# Mutating an antibody Fv against a thioredoxin-dependent peroxiredoxin

A surface that sets aromatic rings and prolines beside charged side chains poses a mixed chemical problem: a binder must cover the nonpolar groups while compensating any charges it removes from water. The site considered here, on a thioredoxin-dependent peroxiredoxin from Actinomycetes, is such a surface.

Target sequence: MPLLNPGDRFPSLTVPSLGGGSLALPDPLQGHFGIILYYRGHWCPYCNAQLRAFQRAQETLNGLDAKVVALTVEDEATTRALADKHGLTFPLGHSVDADEIAAATGAFVNQDPKYLQSTGFVLDGDGKVVVSVYSSGAIGRLVPEDVTGMIRYIREHAAG

Starting Fv: VH: QVQLKESGPGLVAPSQSLSITCTVSGFSLTSYAVHWVRQPPGKGLEWLGVIESEGNTLYNSALMSRLSINRDNSKSQVFLKLNSLQTDDTAIYYCARSLIYDSRYLLYWGQGTLVTVSA VL: DIQMTQSPASLSASVGETVTITCRASENIYNDLAWYQHKQGKSPQLLVYNADELAEGVPSRFSGSGSGTQFSLKINSLQPEDFGSYYCQHEDAYSATFGGGTKLEIK

Predicted complex (target, then binder):
Amino acid sequence: MPLLNPGDRFPSLTVPSLGGGSLALPDPLQGHFGIILYYRGHWCPYCNAQLRAFQRAQETLNGLDAKVVALTVEDEATTRALADKHGLTFPLGHSVDADEIAAATGAFVNQDPKYLQSTGFVLDGDGKVVVSVYSSGAIGRLVPEDVTGMIRYIREHAAG
Amino acid sequence: QVQLKESGPGLVAPSQSLSITCTVSGFSLTSYAVHWVRQPPGKGLEWLGVIESEGNTLYNSALMSRLSINRDNSKSQVFLKLNSLQTDDTAIYYCARSLIYDSRYLLYWGQGTLVTVSA
Amino acid sequence: DIQMTQSPASLSASVGETVTITCRASENIYNDLAWYQHKQGKSPQLLVYNADELAEGVPSRFSGSGSGTQFSLKINSLQPEDFGSYYCQHEDAYSATFGGGTKLEIK
């Protein structure tokens, strides 16, 4: 299972989207900084905290021309409930196959019960990985402060 | 069927350590969190801590310097240890299984075990 | 740390009455709240989770409501078996905290 390192191109992944249709990653993120989050499930308090923190950061991220998507193995009804709970406005992929996602991106998978461990990527506008975070368990994940700080630094120094 | 049962010492002297064993059946400790909760006489419920499905632990910040939770998955047992006992550690001690995976909601409870800390 | 303030501390009511118990969080906890019943000599029982979801096997006369910082447990048409103590509990990434409890006594 290949890990994605800085400079690697994020692979093409198509998953069901909340509200119907599909997310064909990384296409909706192209031309923007992209943040891709895998989360364990609605039952995970750490995942709840992360998703609401990224929702709170949406105005700041929009100002940096950065977009968030999140993926889970959980079904559409469960994913809808979580989105409603936190007022999430960024796209959510649901019903993903954890083994296929892991094979493409190197994410850790809990086997029984089956779910993706917390995983995060920041992509540049060309769909190349800027940073990747792989957790083998409940703790250790992307946080908005690190993402916004990093994007701000990159933009200021590239403009410079 | 899910069952949890606490086994503790009953009476313990101050300054000593408390050890309680929670024996579980009907579920795997690697799939659900197990929490510890106590109730002092005449008082409310107090959350002590949790061991989550992956083995990581969290503790009530007021007690974390004295408290540890461990488990033996092969024996289906969770252990609570509380050091430097004081008389106000007298309580009924419960272990409880999470509603689902590592959530903090407590669906199945043991019957509780009374521990008295007295000189 | 999030503080949970439960009120009233005690409440007297008659069989057949409808009662409401409240729980206030010191900051926004979304819907991350559960209600438990605890009768003397028994183990606590989960009644409601996620603020308004009834646990399996709990009578429909129990209902939870609220979000953010204000939450309520309502018990319609009290039965003799409903007298006892009630606790709210918040769910958080690093802790779980119970409210101070409400003792529901027969009038």

All structures and outcomes are computed, and none has been confirmed by experiment. Numbering is sequential along each chain and follows no antibody scheme. Binder residues are labelled heavy-chain or light-chain, and each trial mutates the current lead, initially the starting Fv.

## Light-chain Y30R

Light-chain Y30, in CDR-L1, lies against target R52 and hydrogen-bonds to target R56. With arginine in its place, the design scores below the current lead. The new residue still touches target R52, but the hydrogen bond is gone and its positive charge sits near both target arginines, which probably repel it.

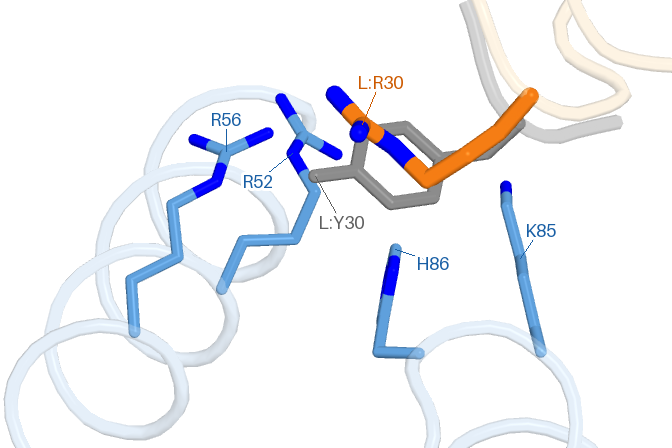
Light-chain Y30R, with the old side chain in gray, the new one in orange, and target R52, R56, K85 and H86 in blue. Only one of the repeated predictions is pictured each time, with dashes for its possible hydrogen bonds; the text follows the consensus of the predictions, so the two can differ.

## Heavy-chain I100L

Heavy-chain I100, in CDR-H3, rests on target W43. Changing it to leucine makes little difference, and the current lead stays. Leucine meets the same tryptophan, suggesting that this hydrophobic contact is indifferent to where the side chain branches.

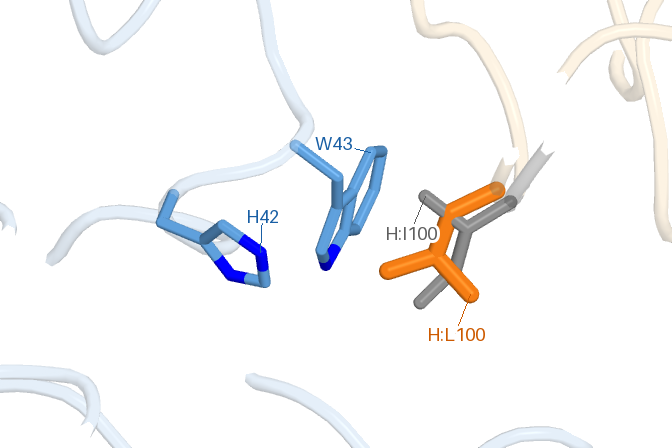
Heavy-chain I100L beside target H42 and W43.

## Heavy-chain I100P

The same isoleucine on target W43 next becomes proline. The calculation strongly disfavors this mutation. Proline makes no lasting target contact, heavy-chain E52 loses target Y46, heavy-chain E54 loses its hydrogen bond to target Q117, and heavy-chain R104 approaches the like charge of target K85. Proline's constrained backbone may reshape CDR-H3 and disturb the wider fit.

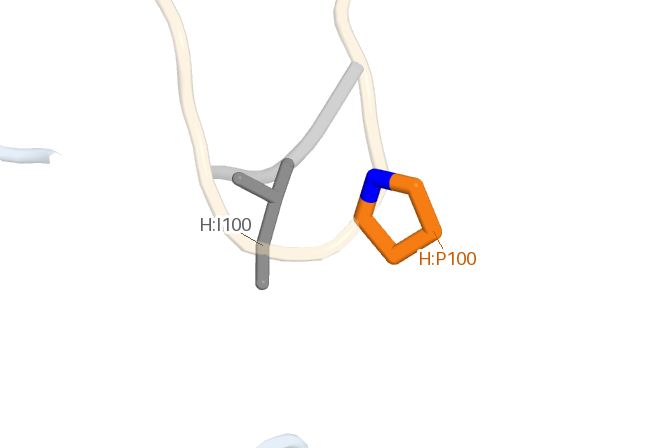
Heavy-chain I100P, with the old binder laid onto the new pose.

## Heavy-chain I100F

Phenylalanine now replaces heavy-chain I100 next to target W43. The variant scores about level with the current lead and is not kept. The ring maintains the tryptophan contact, while light-chain Y30 loses its hydrogen bond to target R56. A larger hydrophobic group apparently fits without adding anything overall.

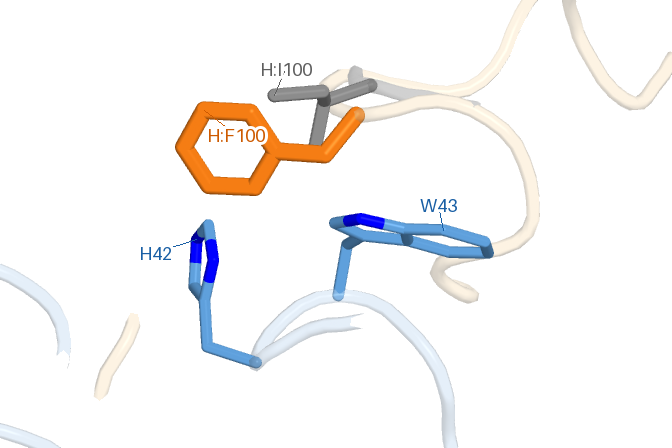
Heavy-chain I100F beside target H42 and W43.

## Light-chain Y30F and D32F

Phenylalanine replaces both light-chain Y30, which contacts target R52 and R56, and its CDR-L1 neighbor D32, which forms a salt bridge with target K85. The result is expected to be a much weaker binder. Light-chain F30 lies against both arginines without a hydrogen bond, and light-chain F32 touches target N48 and H86. Nonpolar contact seems a poor substitute for polar partners on this basic patch, although neither mutation is tested alone.

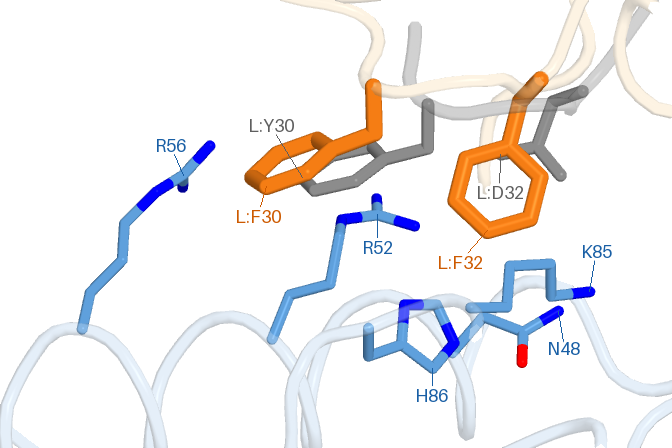
Light-chain Y30F and D32F with target N48, R52, R56, K85 and H86.

## Light-chain A93P

Light-chain A93, in CDR-L3, sits against target P45 and Y46. Proline here scores above the current lead, and the mutation is carried forward. It preserves those contacts and adds a hydrogen bond from its backbone to target Y46. The ring plausibly holds the loop in a shape that presents its carbonyl to the tyrosine.

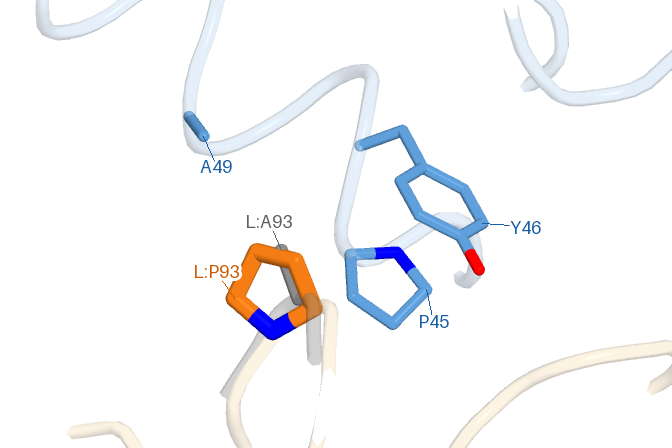
Light-chain A93P near target P45, Y46 and A49.

## Light-chain Y30Q and D32I

Glutamine replaces light-chain Y30, the partner of target R52 and R56, and isoleucine replaces light-chain D32, which now forms salt bridges with target R52 and K85. The pair scores far below the current lead. The variant cannot be placed reliably on the target, so its contacts are unknown. Removing an aromatic ring and a negative charge from beside the basic patch is a possible cause.

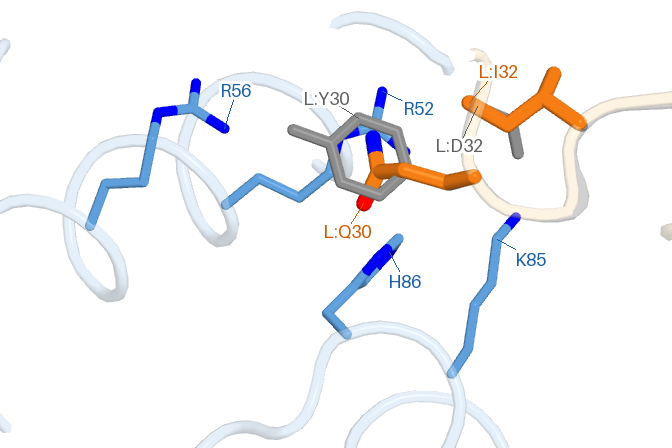
Light-chain Y30Q and D32I laid onto the earlier design's pose, with target R52, R56, K85 and H86.

## Light-chain N31Y and E53D

Light-chain N31, in CDR-L1, touches and hydrogen-bonds to target K85, whereas light-chain E53, in CDR-L2, has no consistent target contact. They become tyrosine and aspartate, respectively. The calculation favors the pair, and both join light-chain A93P in the current lead.

The tyrosine lies against target K85, and the new aspartate forms a salt bridge with it. The lysine also gains a salt bridge with light-chain D52 and a hydrogen bond to the backbone of light-chain N50, while losing its bridge to light-chain D32. This acidic setting in CDR-L2 may explain the gain, which cannot be assigned to either mutation alone.

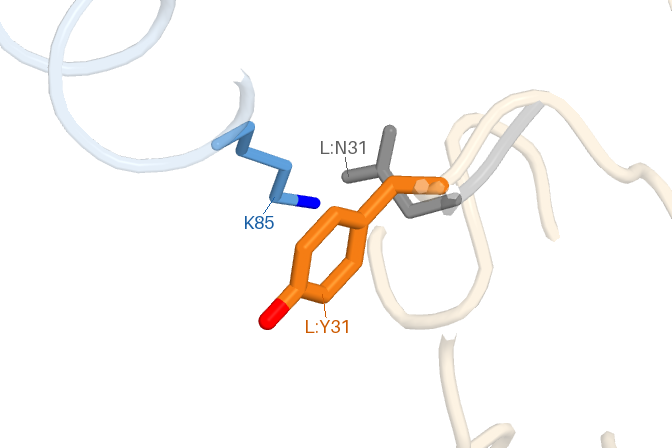
Light-chain N31Y beside target K85.

## Light-chain N50F and D92L

Light-chain N50, whose CDR-L2 backbone hydrogen-bonds to target K85, becomes phenylalanine, and light-chain D92, which grazes target P45 from CDR-L3, becomes leucine. This variant is expected to be a weaker binder than the current lead. Phenylalanine keeps the backbone bond and adds packing against the lysine, while leucine remains at the margin of target P45. These contacts do not explain the decline.

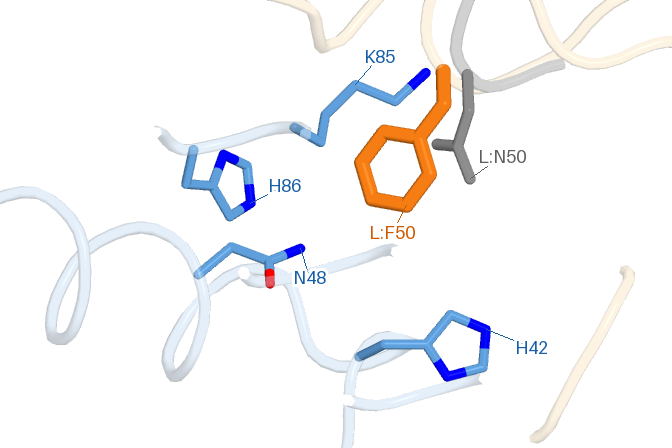
Light-chain N50F with target H42, N48, K85 and H86.

## Heavy-chain L58D

Heavy-chain L58, in CDR-H2, only brushes target Y46. Aspartate here is disfavored by the calculation, even though it gains a hydrogen bond to that tyrosine. The bond may not repay the cost of partly stripping water from a carboxylate.

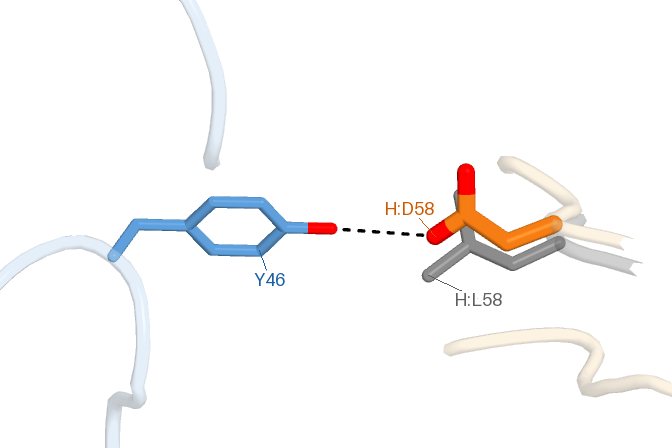
Heavy-chain L58D beside target Y46.

## Light-chain D92P

Light-chain D92, in faint contact with target P45, now changes alone to proline. The design scores below the current lead. The contact stays just as faint and offers no explanation. Leucine and proline both remove a negative charge near a largely basic site, which might contribute in both trials.

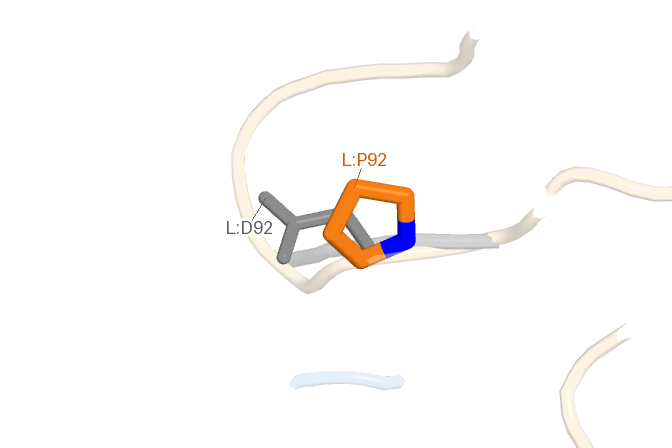
Close-up of light-chain D92P.

## Heavy-chain E52L

Heavy-chain E52, in CDR-H2, lies against target Y46 and hydrogen-bonds to it. Substituting leucine gives a design expected to bind far more weakly. Leucine retains the packing but cannot make the hydrogen bond. Heavy-chain E54 also loses its bond to target Q117, and heavy-chain S103 its backbone bond to target W43, so the glutamate probably helps align the surrounding interface.

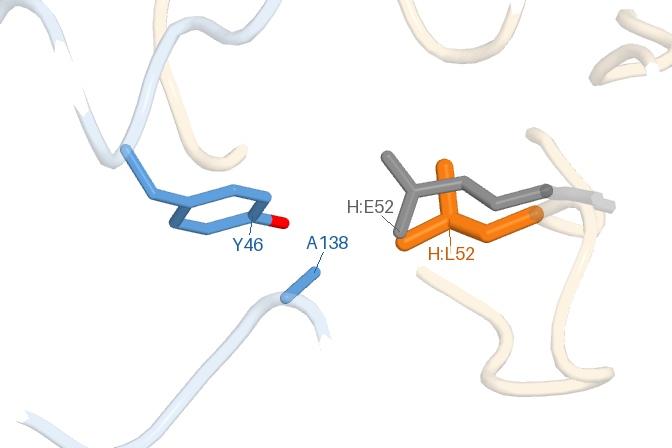
Heavy-chain E52L near target Y46 and A138.

## Heavy-chain S31V and light-chain Y31R

Valine replaces heavy-chain S31, which hydrogen-bonds from CDR-H1 to the backbone of target D112, and arginine replaces light-chain Y31, which rests on target K85. The calculation shows no clear preference, and the current lead stands. Valine trades the hydrogen bond for contact with target P113, while arginine stays against target K85. That lysine regains its salt bridge with light-chain D32 and loses the one with light-chain D52. Such exchanges may roughly cancel.

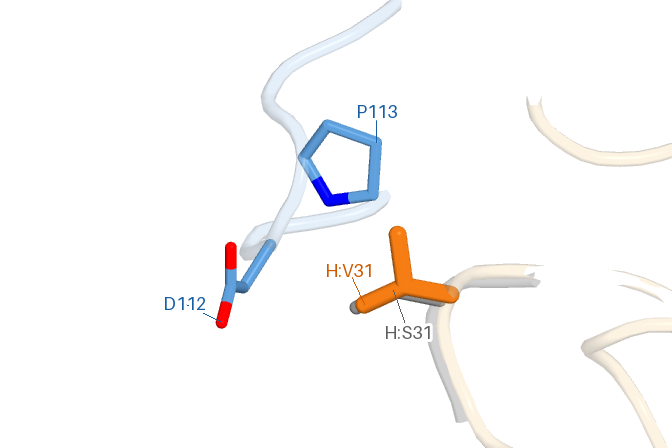
Heavy-chain S31V beside target D112 and P113.

## Heavy-chain T30D

Heavy-chain T30, in CDR-H1, scarcely reaches target D112. The aspartate variant scores much like the current lead and is not adopted. It has no persistent target contact at this position, and heavy-chain S31 loses its bond to the backbone of target D112. This edge of the interface appears to contribute little.

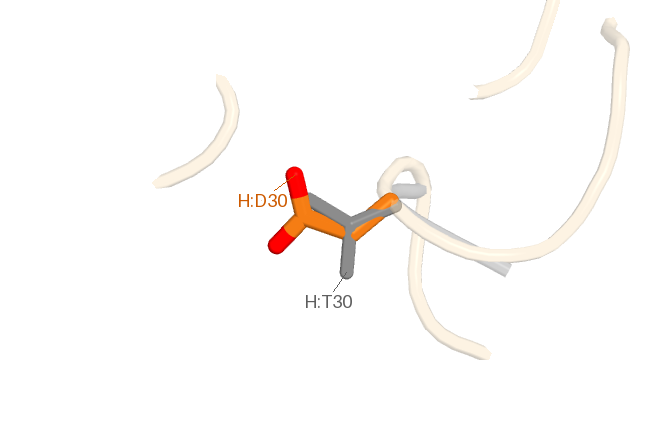
Close-up of heavy-chain T30D.

## Heavy-chain D102V

Heavy-chain D102, in CDR-H3, forms a salt bridge with target R40 and touches target W43. With valine here, the design scores far below the current lead. Valine contacts target W43 and C44, but the salt bridge disappears, as does the packing of heavy-chain S103 against the tryptophan. The lost charge pair is the likeliest cause.

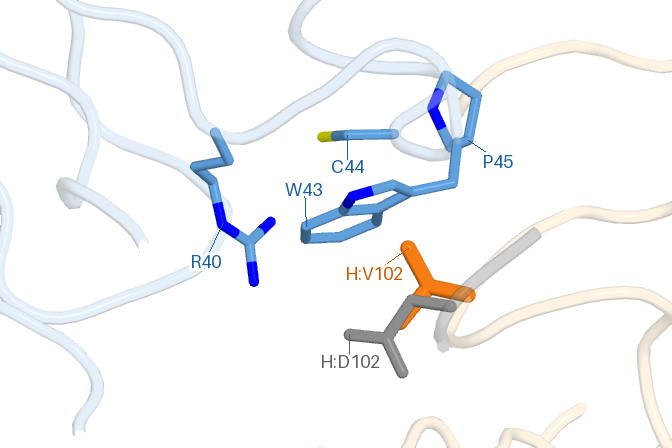
Heavy-chain D102V with target R40, W43, C44 and P45.

## The design with light-chain N31Y, E53D and A93P

The best design overall carries these three light-chain mutations. It scores far above the starting Fv, and its interface is predicted with confidence.

Final Fv: VH: QVQLKESGPGLVAPSQSLSITCTVSGFSLTSYAVHWVRQPPGKGLEWLGVIESEGNTLYNSALMSRLSINRDNSKSQVFLKLNSLQTDDTAIYYCARSLIYDSRYLLYWGQGTLVTVSA VL: DIQMTQSPASLSASVGETVTITCRASENIYYDLAWYQHKQGKSPQLLVYNADDLAEGVPSRFSGSGSGTQFSLKINSLQPEDFGSYYCQHEDPYSATFGGGTKLEIK

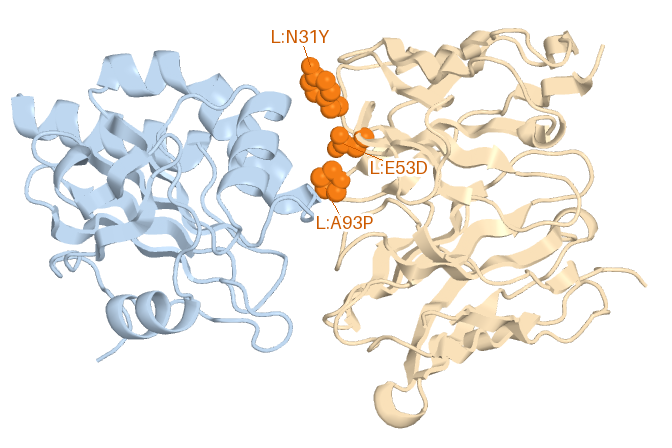
The final complex, with the target in pale blue, the binder in pale orange, and the side chains changed from the start as orange spheres.

On the heavy chain, the predictions favor acidic residues with specific partners: heavy-chain D102 for target R40, and heavy-chain E52 for target Y46. Heavy-chain E54 also pairs with target R40, though no trial mutates it. Against target W43, heavy-chain position 100 accepts isoleucine, leucine or phenylalanine about equally.

On the light chain, they favor proline at position 93 against target P45 and Y46, and tyrosines with carboxylates along the basic patch. Light-chain Y30 meets target R52 and R56, light-chain D32 pairs with target R52, and light-chain Y31, D52 and D53 surround target K85, although much of this evidence comes from paired mutations.

The predictions disfavor arginine at light-chain position 30, proline at heavy-chain position 100 or light-chain position 92, and aspartate at heavy-chain position 58. Most consistently, they disfavor designs that exchange a carboxylate bonded to the target for a hydrophobic side chain, even when the replacement still touches the surface.